# Shaping a minibinder against a tetratricopeptide repeat protein

Our target was a tetratricopeptide repeat protein from *Sphingomonas aerolata*, or possibly one domain of it.

Target sequence: MARRASRDHPDRSARAALDGRRSGADRWRAGARPWLERALAQTPADSKARAEVLEKLGRRAEAVKLVETLRSETPHDRSLAALHARLLITQGQPGRARTVLAQ

The site was a largely helical surface, where tryptophans and small residues lay among positively charged side chains. Facing it, mainly through helix 4, was an 84-residue minibinder.

Starting design: MKKKILKNIKIEDFNDFIEMFEGAEKEMSPEELEELEKIVEEHPDNFQKVIDAKKKGVTSVEEYMEIADFMKEIEDRLEEKEKQ

The two are predicted to dock like this:
């Protein structure tokens, strides 16, 4: 049963060093974050997709601000309303989420 | 080593997948490797999607996010395994 076919390490060490005191509490195996960061670089600035990626990265305030802007421009977009409601629930505001979905 | 993994998965691809989860100073333990093998067995289509994305790139944000969701599930299972 072979275990080690490759020895090239990319590079996560530099990131952990920059966040020193907290890096021991963070996931030392952060598989999802690099994919989300690549996704973010590919999203158009004024897009629902960008808000979704920001949400998954835990950058909720940025995601909410973007969704509010997008909804002011396209108030009938039900998928934006769903995303807005999800963000509001995460922020502990389920009553506002219900109002958004009722519109 | 599981017979299903050998039949359907190139060893080079599995080693590439392992490297996506290795931390700065630690290689995966045998227990973590066993868990990863189980996950790949349970989700062969998702595994192949990640391998294809690594080799050829991804052209849609939706696909990046699908991959990230799968990777997050794996992170959670590996972390849980290590902290038991």
């Amino acid at each position: 049963m072979a275990r080690r076919a490759s020895r090239d390490h990319p590079d996560r060490s530099a990131r952990a060093a920059l966040d020193g005191r907290r890096s021991g509490a963070d996931r030392w195996r952060a598989g999802a974050r690099p994919w989300l960061e690549r996704a973010l670089a590919q999203t158009p600035a004024d897009s629902k997709a960008r808000a979704e990626v920001l949400e998954k990265l835990g950058r909720r305030a940025e995601a909410v601000k973007l969704v509010e802007t997008l909804r002011s421009e396209t108030p009938h977009d039900r998928s934006l309303a769903a995303l807005h409601a999800r963000l509001l629930i995460t922020q502990g505001q389920p009553g506002r989420a219900r109002t958004v979905l009722a519109q | 080593m599981k017979k299903k993994i050998l039949k359907n998965i190139k060893i080079e691809d599995f080693n590439d997948f392992i490297e996506m989860f290795e931390g700065a100073e630690k290689e995966m333990s045998p227990e973590e490797l066993e868990e990863l093998e189980k996950i790949v067995e349970e989700h062969p289509d998702n595994f192949q999607k990640v391998i294809d994305a690594k080799k050829k790139g991804v052209t849609s944000v939706e696909e990046y996010m699908e991959i990230a969701d799968f990777m997050k599930e794996i992170e959670d299972r590996l972390e849980e395994k290590e902290k038991q």

Keep in mind that every structure and outcome here was predicted by computer, not measured. Residues belong to the binder unless I assign them to the target.

## Mutant 1

We begin with Phe21→Tyr + Ile67→Lys + Glu79→Tyr, which was predicted to be very harmful. Phe21 had hydrogen-bonded through its backbone to target Arg29, and Ile67 had rested against target Trp35. Placing a charge there may have been costly, but the mutant had no reliable pose to inspect.

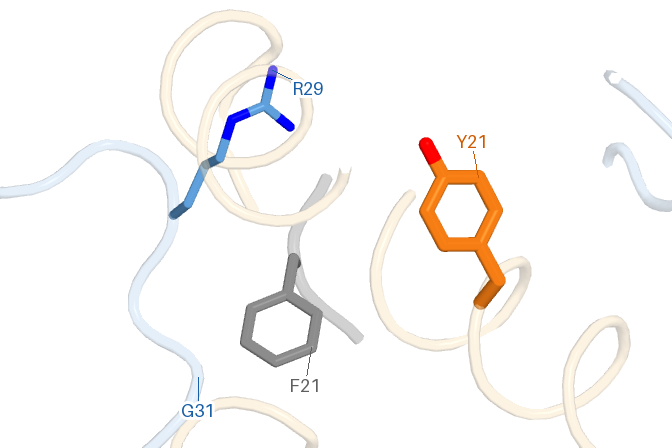
Phe21→Tyr overlaid on the earlier pose near target Arg29 and Gly31, with the old side chain gray, the new orange and the target blue. Throughout, dashed lines are the polar contacts of just the one model drawn; the text goes by what most predictions agree on, which may be fewer bonds.

## Mutant 2

With Glu32→Gln + Ile67→Val + Glu82→Ser, the modelled interface deteriorated sharply. Glu32, on helix 2, had formed a salt bridge with target Arg29, which neutral glutamine cannot do, and Glu82 had touched target Trp28. The binder's placement became uncertain.

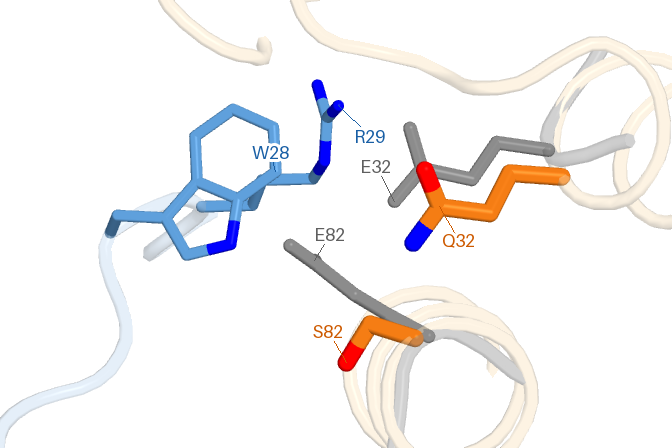
Glu82→Ser + Glu32→Gln on the earlier pose, beside target Trp28 and Arg29.

## Mutant 3

Ala53→Gly + Val61→Met + Tyr64→Lys + Glu82→Asp was also predicted to be very harmful. Met61 reached more of the target, but Lys64 lost tyrosine's contact with target Trp35, and Gly53 only grazed it. Uncovering that ring plausibly outweighed the gains.

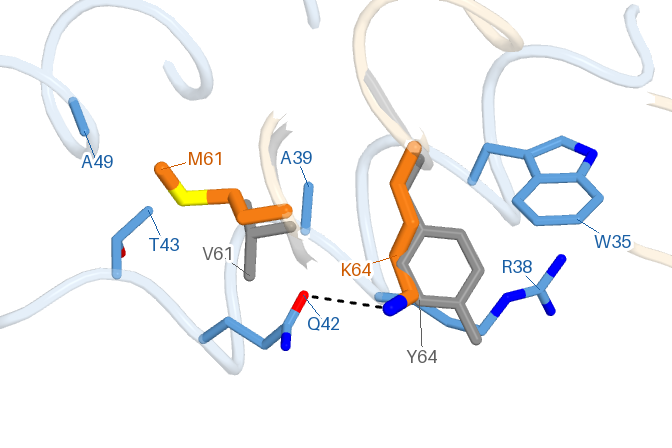
Tyr64→Lys + Val61→Met in the new pose, near target Trp35, Gln42 and Thr43.

## Mutant 4

After Ile18→Leu + Glu27→Asp + Val58→Ala, the modelled interface improved, making this the best design so far. Loop position 27 traded a salt bridge to target Arg4 for a backbone hydrogen bond to target Arg27. The binder shifted, bringing Ala24 against target Arg27 and Trp28. Neither Leu18 nor Ala58 made steady contact, so better loop seating may explain the gain.

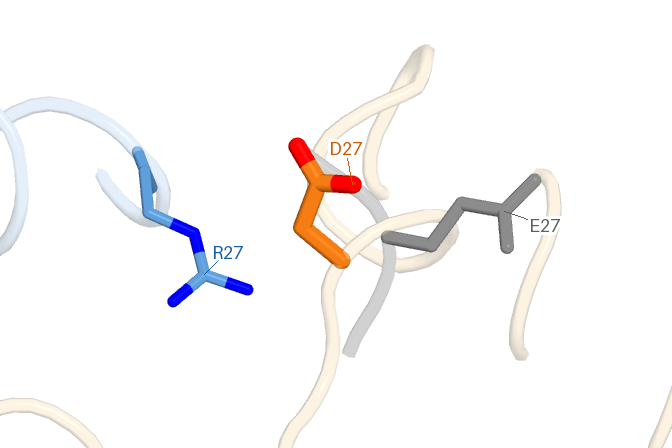
Glu27→Asp in the new pose, beside target Arg27.

## Mutant 5

Next came Ala24→Gly + Val61→Ile + Tyr64→Trp + Met65→Trp, predicted to be severely harmful. On helix 4, Tyr64 had covered target Trp35 and Ala39, while Met65 met target Val53. Two adjacent tryptophans may have been too bulky, though no trustworthy pose emerged.

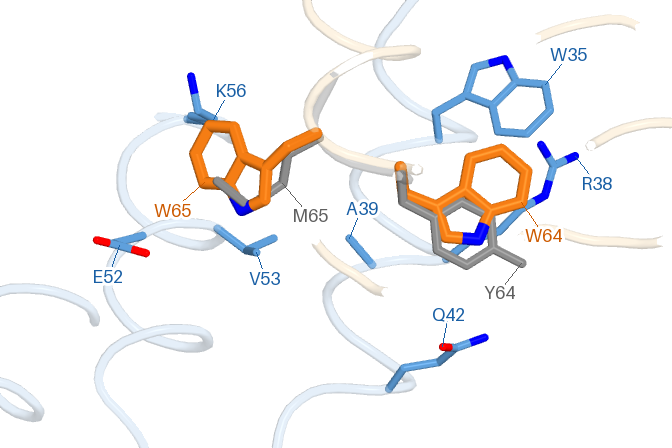
Tyr64→Trp + Met65→Trp on the earlier pose, near target Trp35, Ala39 and Val53.

## Mutant 6

Val61→Ile + Ile67→Arg + Glu75→Leu + Glu79→Asn made the modelled interface deteriorate greatly, leaving the pose unresolved. Glu75 had hydrogen-bonded to the backbone of target Gly31 and Ala32, something leucine's side chain cannot do. Position 67 also received a positive charge again.

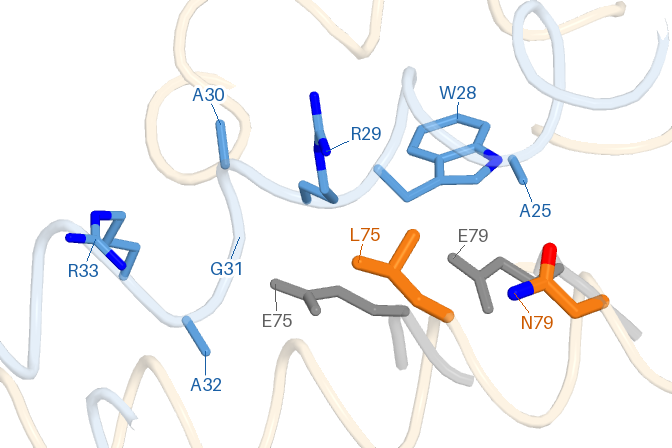
Glu75→Leu + Glu79→Asn on the earlier pose, near target Ala25, Gly31 and Ala32.

## Mutant 7

Ala24→Tyr + Glu32→Phe + Ile67→Leu + Ala68→Arg was predicted to be very harmful. Phenylalanine could not keep Glu32's salt bridge, by then to target Arg27, and arginine probably overfilled Ala68's place against target Leu36. With no dependable pose, the cause stayed uncertain.

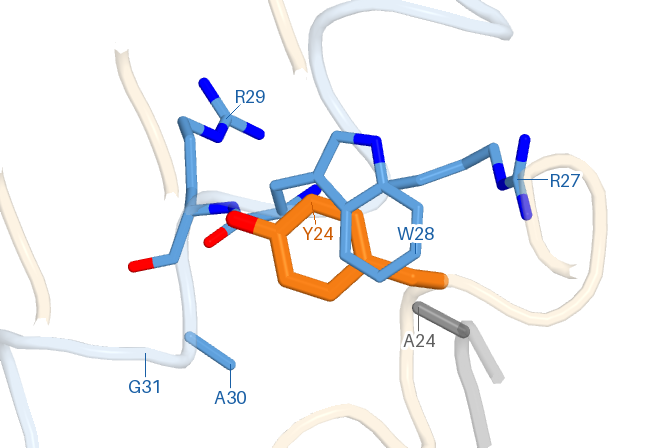
Ala24→Tyr on the earlier pose, near target Arg27 and Trp28.

## Mutant 8

Tyr64→Met + Met71→Phe + Lys72→Leu was predicted to be helpful and became the best design so far. Met64 kept tyrosine's contacts with target Trp35, Arg38 and Ala39, while Phe71 newly reached that tryptophan. Leu72 settled against target Arg29 and Ala32, where lysine had made only glancing contact. Together, the swaps seemingly gave helix 4 a better-fitting nonpolar face.

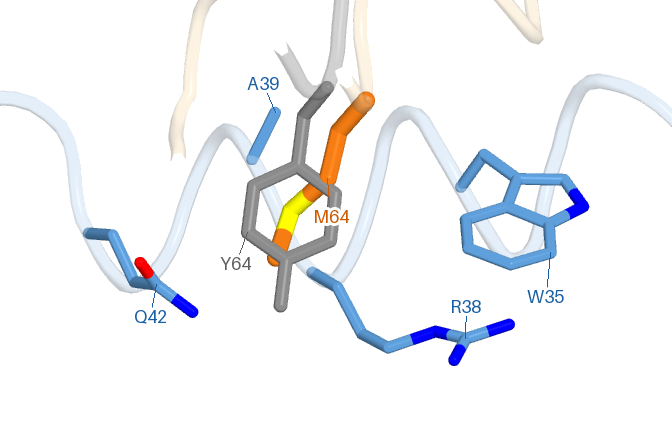
Tyr64→Met beside target Trp35, Arg38, Ala39 and Gln42.

## Mutant 9

What about Ala24→Thr + Val61→Ile + Phe71→Ser? It was predicted to be harmless, but was not kept. Ser71 gave up target Gly31 and Trp35 and hydrogen-bonded to the backbone of target Trp28, while Glu32 gained bonds to target Arg27 and Trp28. Polar contacts may have offset the lost packing.

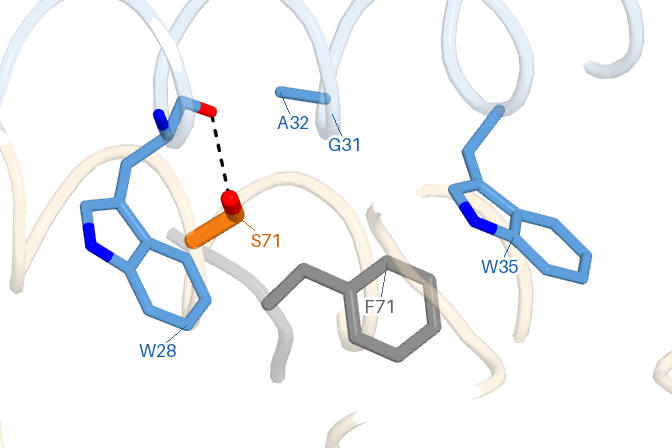
Phe71→Ser among target Trp28, Gly31, Ala32 and Trp35.

## Mutant 10

With Val61→Pro + Asp76→Leu + Glu79→Val, the modelled interface deteriorated. Pro61 kept valine's partners, but both acids had formed salt bridges with target Arg29. Losing the pair could explain the decline, as could proline's constrained backbone.

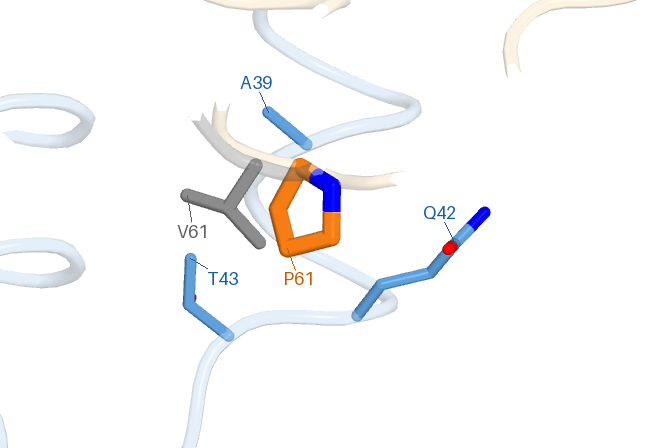
Val61→Pro against target Ala39, Gln42 and Thr43.

## Mutant 11

Phe17→Ile + Phe21→Arg + Asp69→Pro was predicted to be highly harmful, and no convincing pose remained. Both phenylalanines had leaned on target Trp28, and Asp69 had paired with target Lys56. Proline removed that charge and may have kinked helix 4.

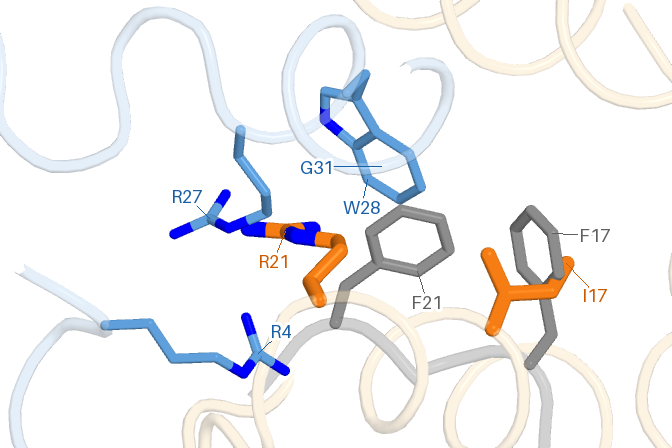
Phe21→Arg + Phe17→Ile on the earlier pose, near target Arg27 and Trp28.

## Mutant 12

The modelled interface deteriorated badly with Glu22→Tyr + Lys26→Ile + Leu72→Trp. Neither new loop residue engaged the target steadily. Trp72 kept target Arg29 but lost target Ala32, so perhaps its large ring could not sit as close as leucine had.

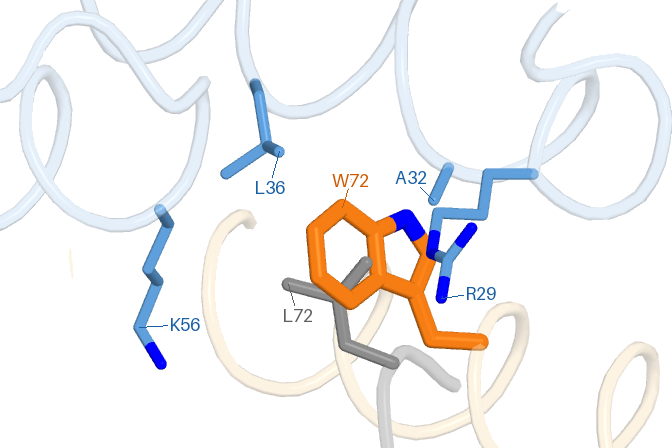
Leu72→Trp near target Arg29, Ala32, Leu36 and Lys56.

## Mutant 13

Ala24→Gln + Met65→Gln + Glu79→Thr was predicted to be roughly neutral and was set aside. Gln65 exchanged some packing for a hydrogen bond to target Lys56, and Gln24 bonded to the backbone of target Arg27. Those gains may have balanced losses such as Glu79's salt bridge to target Arg29.

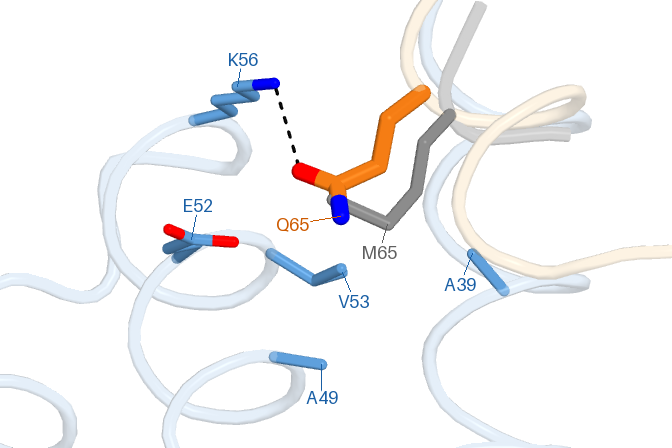
Met65→Gln beside target Glu52, Val53 and Lys56.

## Mutant 14

With Phe21→Met + Thr59→Ser + Ile67→Thr + Leu78→Val, the modelled interface improved, giving a new best design so far. The swapped residues themselves gained nothing: Met21 kept target Arg27 and Trp28, Thr67 stayed on target Trp35, and the other two loosened their contacts. The benefit may have come from the shifted pose, in which Met20 reached target Trp35 and Glu32 formed a salt bridge with target Arg27.

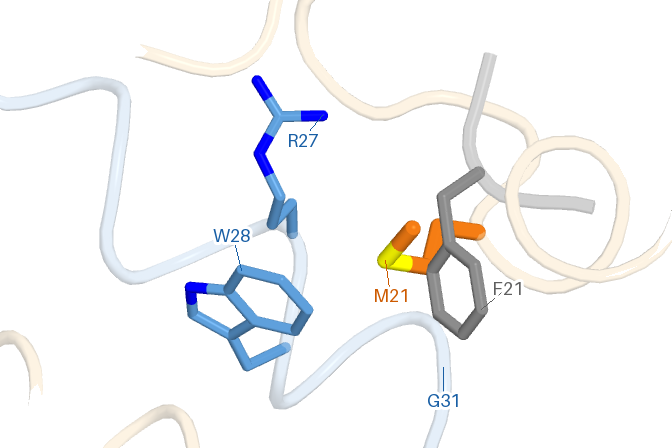
Phe21→Met beside target Arg27, Trp28 and Gly31.

## Mutant 15

Phe71→Leu + Leu72→Tyr + Glu75→Lys was predicted to be very harmful. Where Glu75 had formed a salt bridge with target Arg29, lysine brought two positive charges together. That repulsion probably outweighed Tyr72's new hydrogen bond to the backbone of target Lys56.

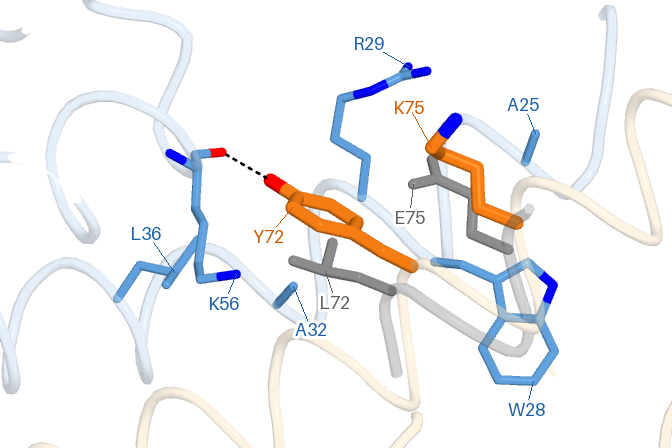
Leu72→Tyr + Glu75→Lys near target Arg29, Ala32 and Lys56.

## Mutant 16

After Glu25→Gln + Asp27→Glu + Ile74→Arg + Glu75→Pro, the modelled interface deteriorated steeply. Positions 27 and 74 kept their partners, but Pro75 lost target Trp28 and Arg29. Lacking a backbone amide hydrogen, proline may also have disrupted helix 4.

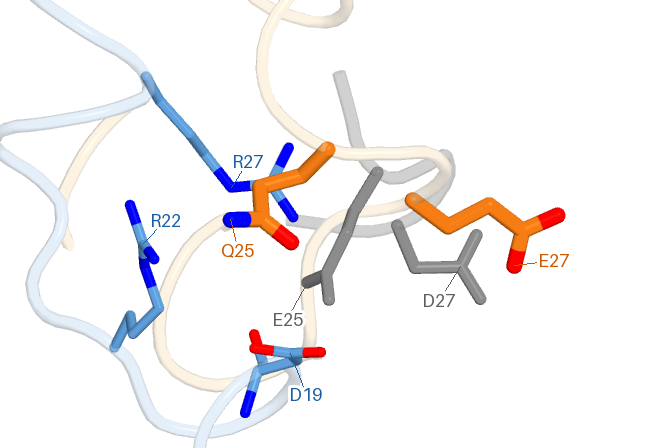
Asp27→Glu + Glu25→Gln in the new pose, near target Asp19, Arg22 and Arg27.

## Mutant 17

Ala24→Gly + Met64→Phe + Met65→Trp was predicted to be severely harmful. Both aromatics touched the same residues as the methionines had, although Ala58 lost target Trp35 and Val61 lost target Ala39. Such small contact changes did not explain so large a decline.

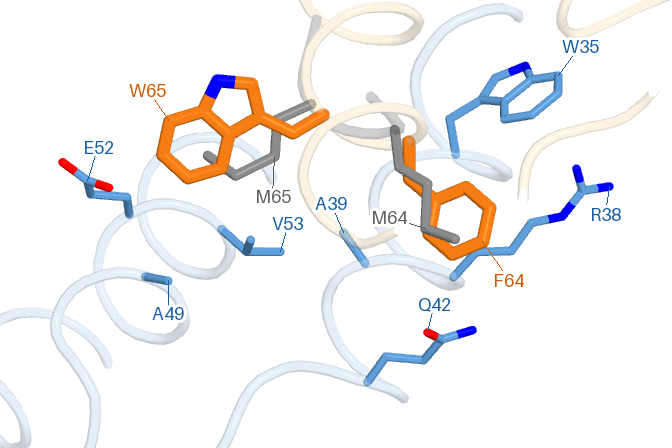
Met64→Phe + Met65→Trp against target Trp35, Ala39 and Val53.

## Mutant 18

With Glu32→Lys + Ala53→Val + Lys54→Ile + Glu79→Leu, the modelled interface deteriorated greatly. Glu32 had held target Arg27 by a salt bridge and target Trp28 by a hydrogen bond, and lysine kept neither. The other swaps changed little locally, making charge reversal the likeliest cause.

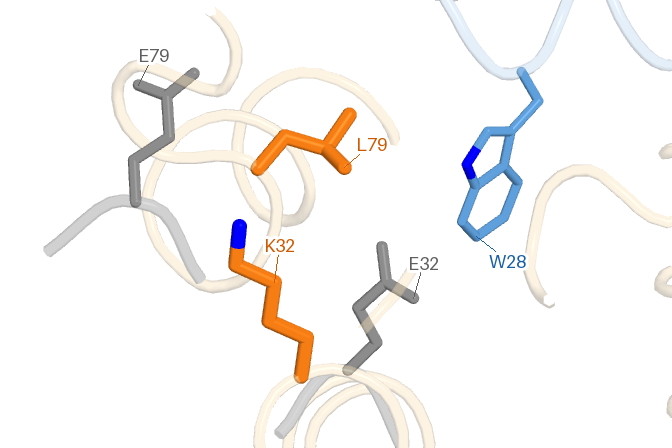
Glu32→Lys + Glu79→Leu in the new pose, with target Trp28.

## Mutant 19

Ile5→Glu + Ala68→Gly + Phe71→Leu was predicted to be very harmful. Gly68 merely brushed target Ala32 and Leu36, where alanine had nestled, and positions 17, 21 and 71 all lost target Trp28. Glycine may also have loosened the helix, and Glu5, without steady target contact, could have disturbed the fold.

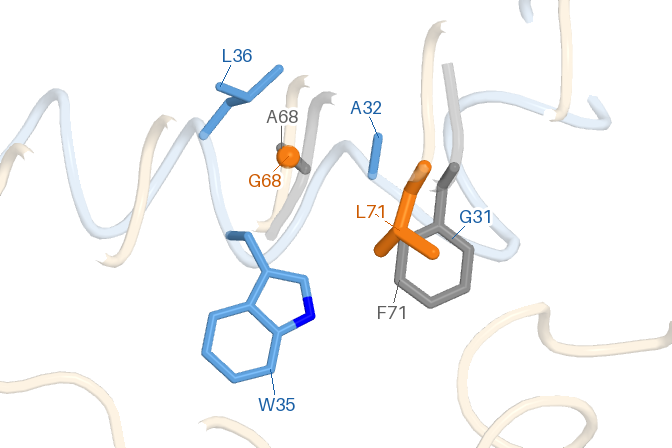
Phe71→Leu + Ala68→Gly in the new pose, near target Gly31, Ala32 and Leu36.

## What this target wants

The overall best was mutant 14, which also carried the swaps of mutants 4 and 8. Its interface was confidently modelled, and its predicted binding was far better than the starting design's.

Final design: MKKKILKNIKIEDFNDFLEMMEGAEKDMSPEELEELEKIVEEHPDNFQKVIDAKKKGASSVEEMMETADFFLEIEDRVEEKEKQ

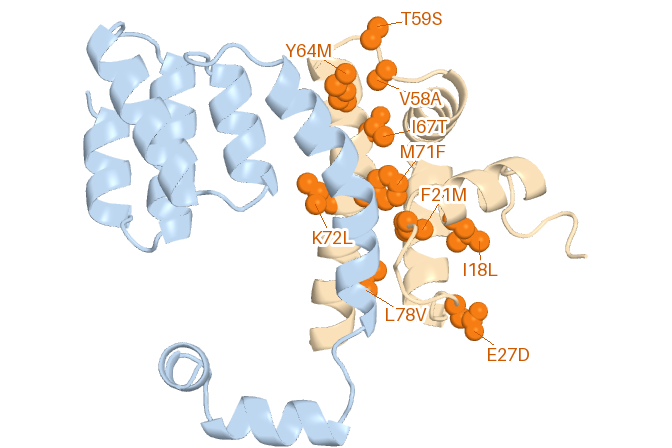
The final complex, with the target pale blue, the binder pale orange and side chains changed from the start as orange spheres.

So what should you take away? Swaps always came in groups, so lessons about single positions remain inferences. The predictions favored a largely nonpolar face on helix 4: Val61 and Met64 by target Ala39, Met65 on target Val53, and small Ala68, Phe71 and Leu72 around target Ala32. They also favored covering both tryptophans, with Phe17, Met21 and Ile74 on target Trp28, and Met20, Ala53, Met64 and Thr67 on target Trp35. Hydrogen-bonding residues were tolerated at binder positions 65 and 71.

Around that core, the predictions favored acids facing positive charges: Glu32 for target Arg27, Glu75 for target Arg29, and Asp69 for target Lys56. They disfavored mutants that removed those acids, put proline in helix 4, placed tryptophan at 65 or 72, added positive charge at 67, or replaced Ala68 with glycine or arginine.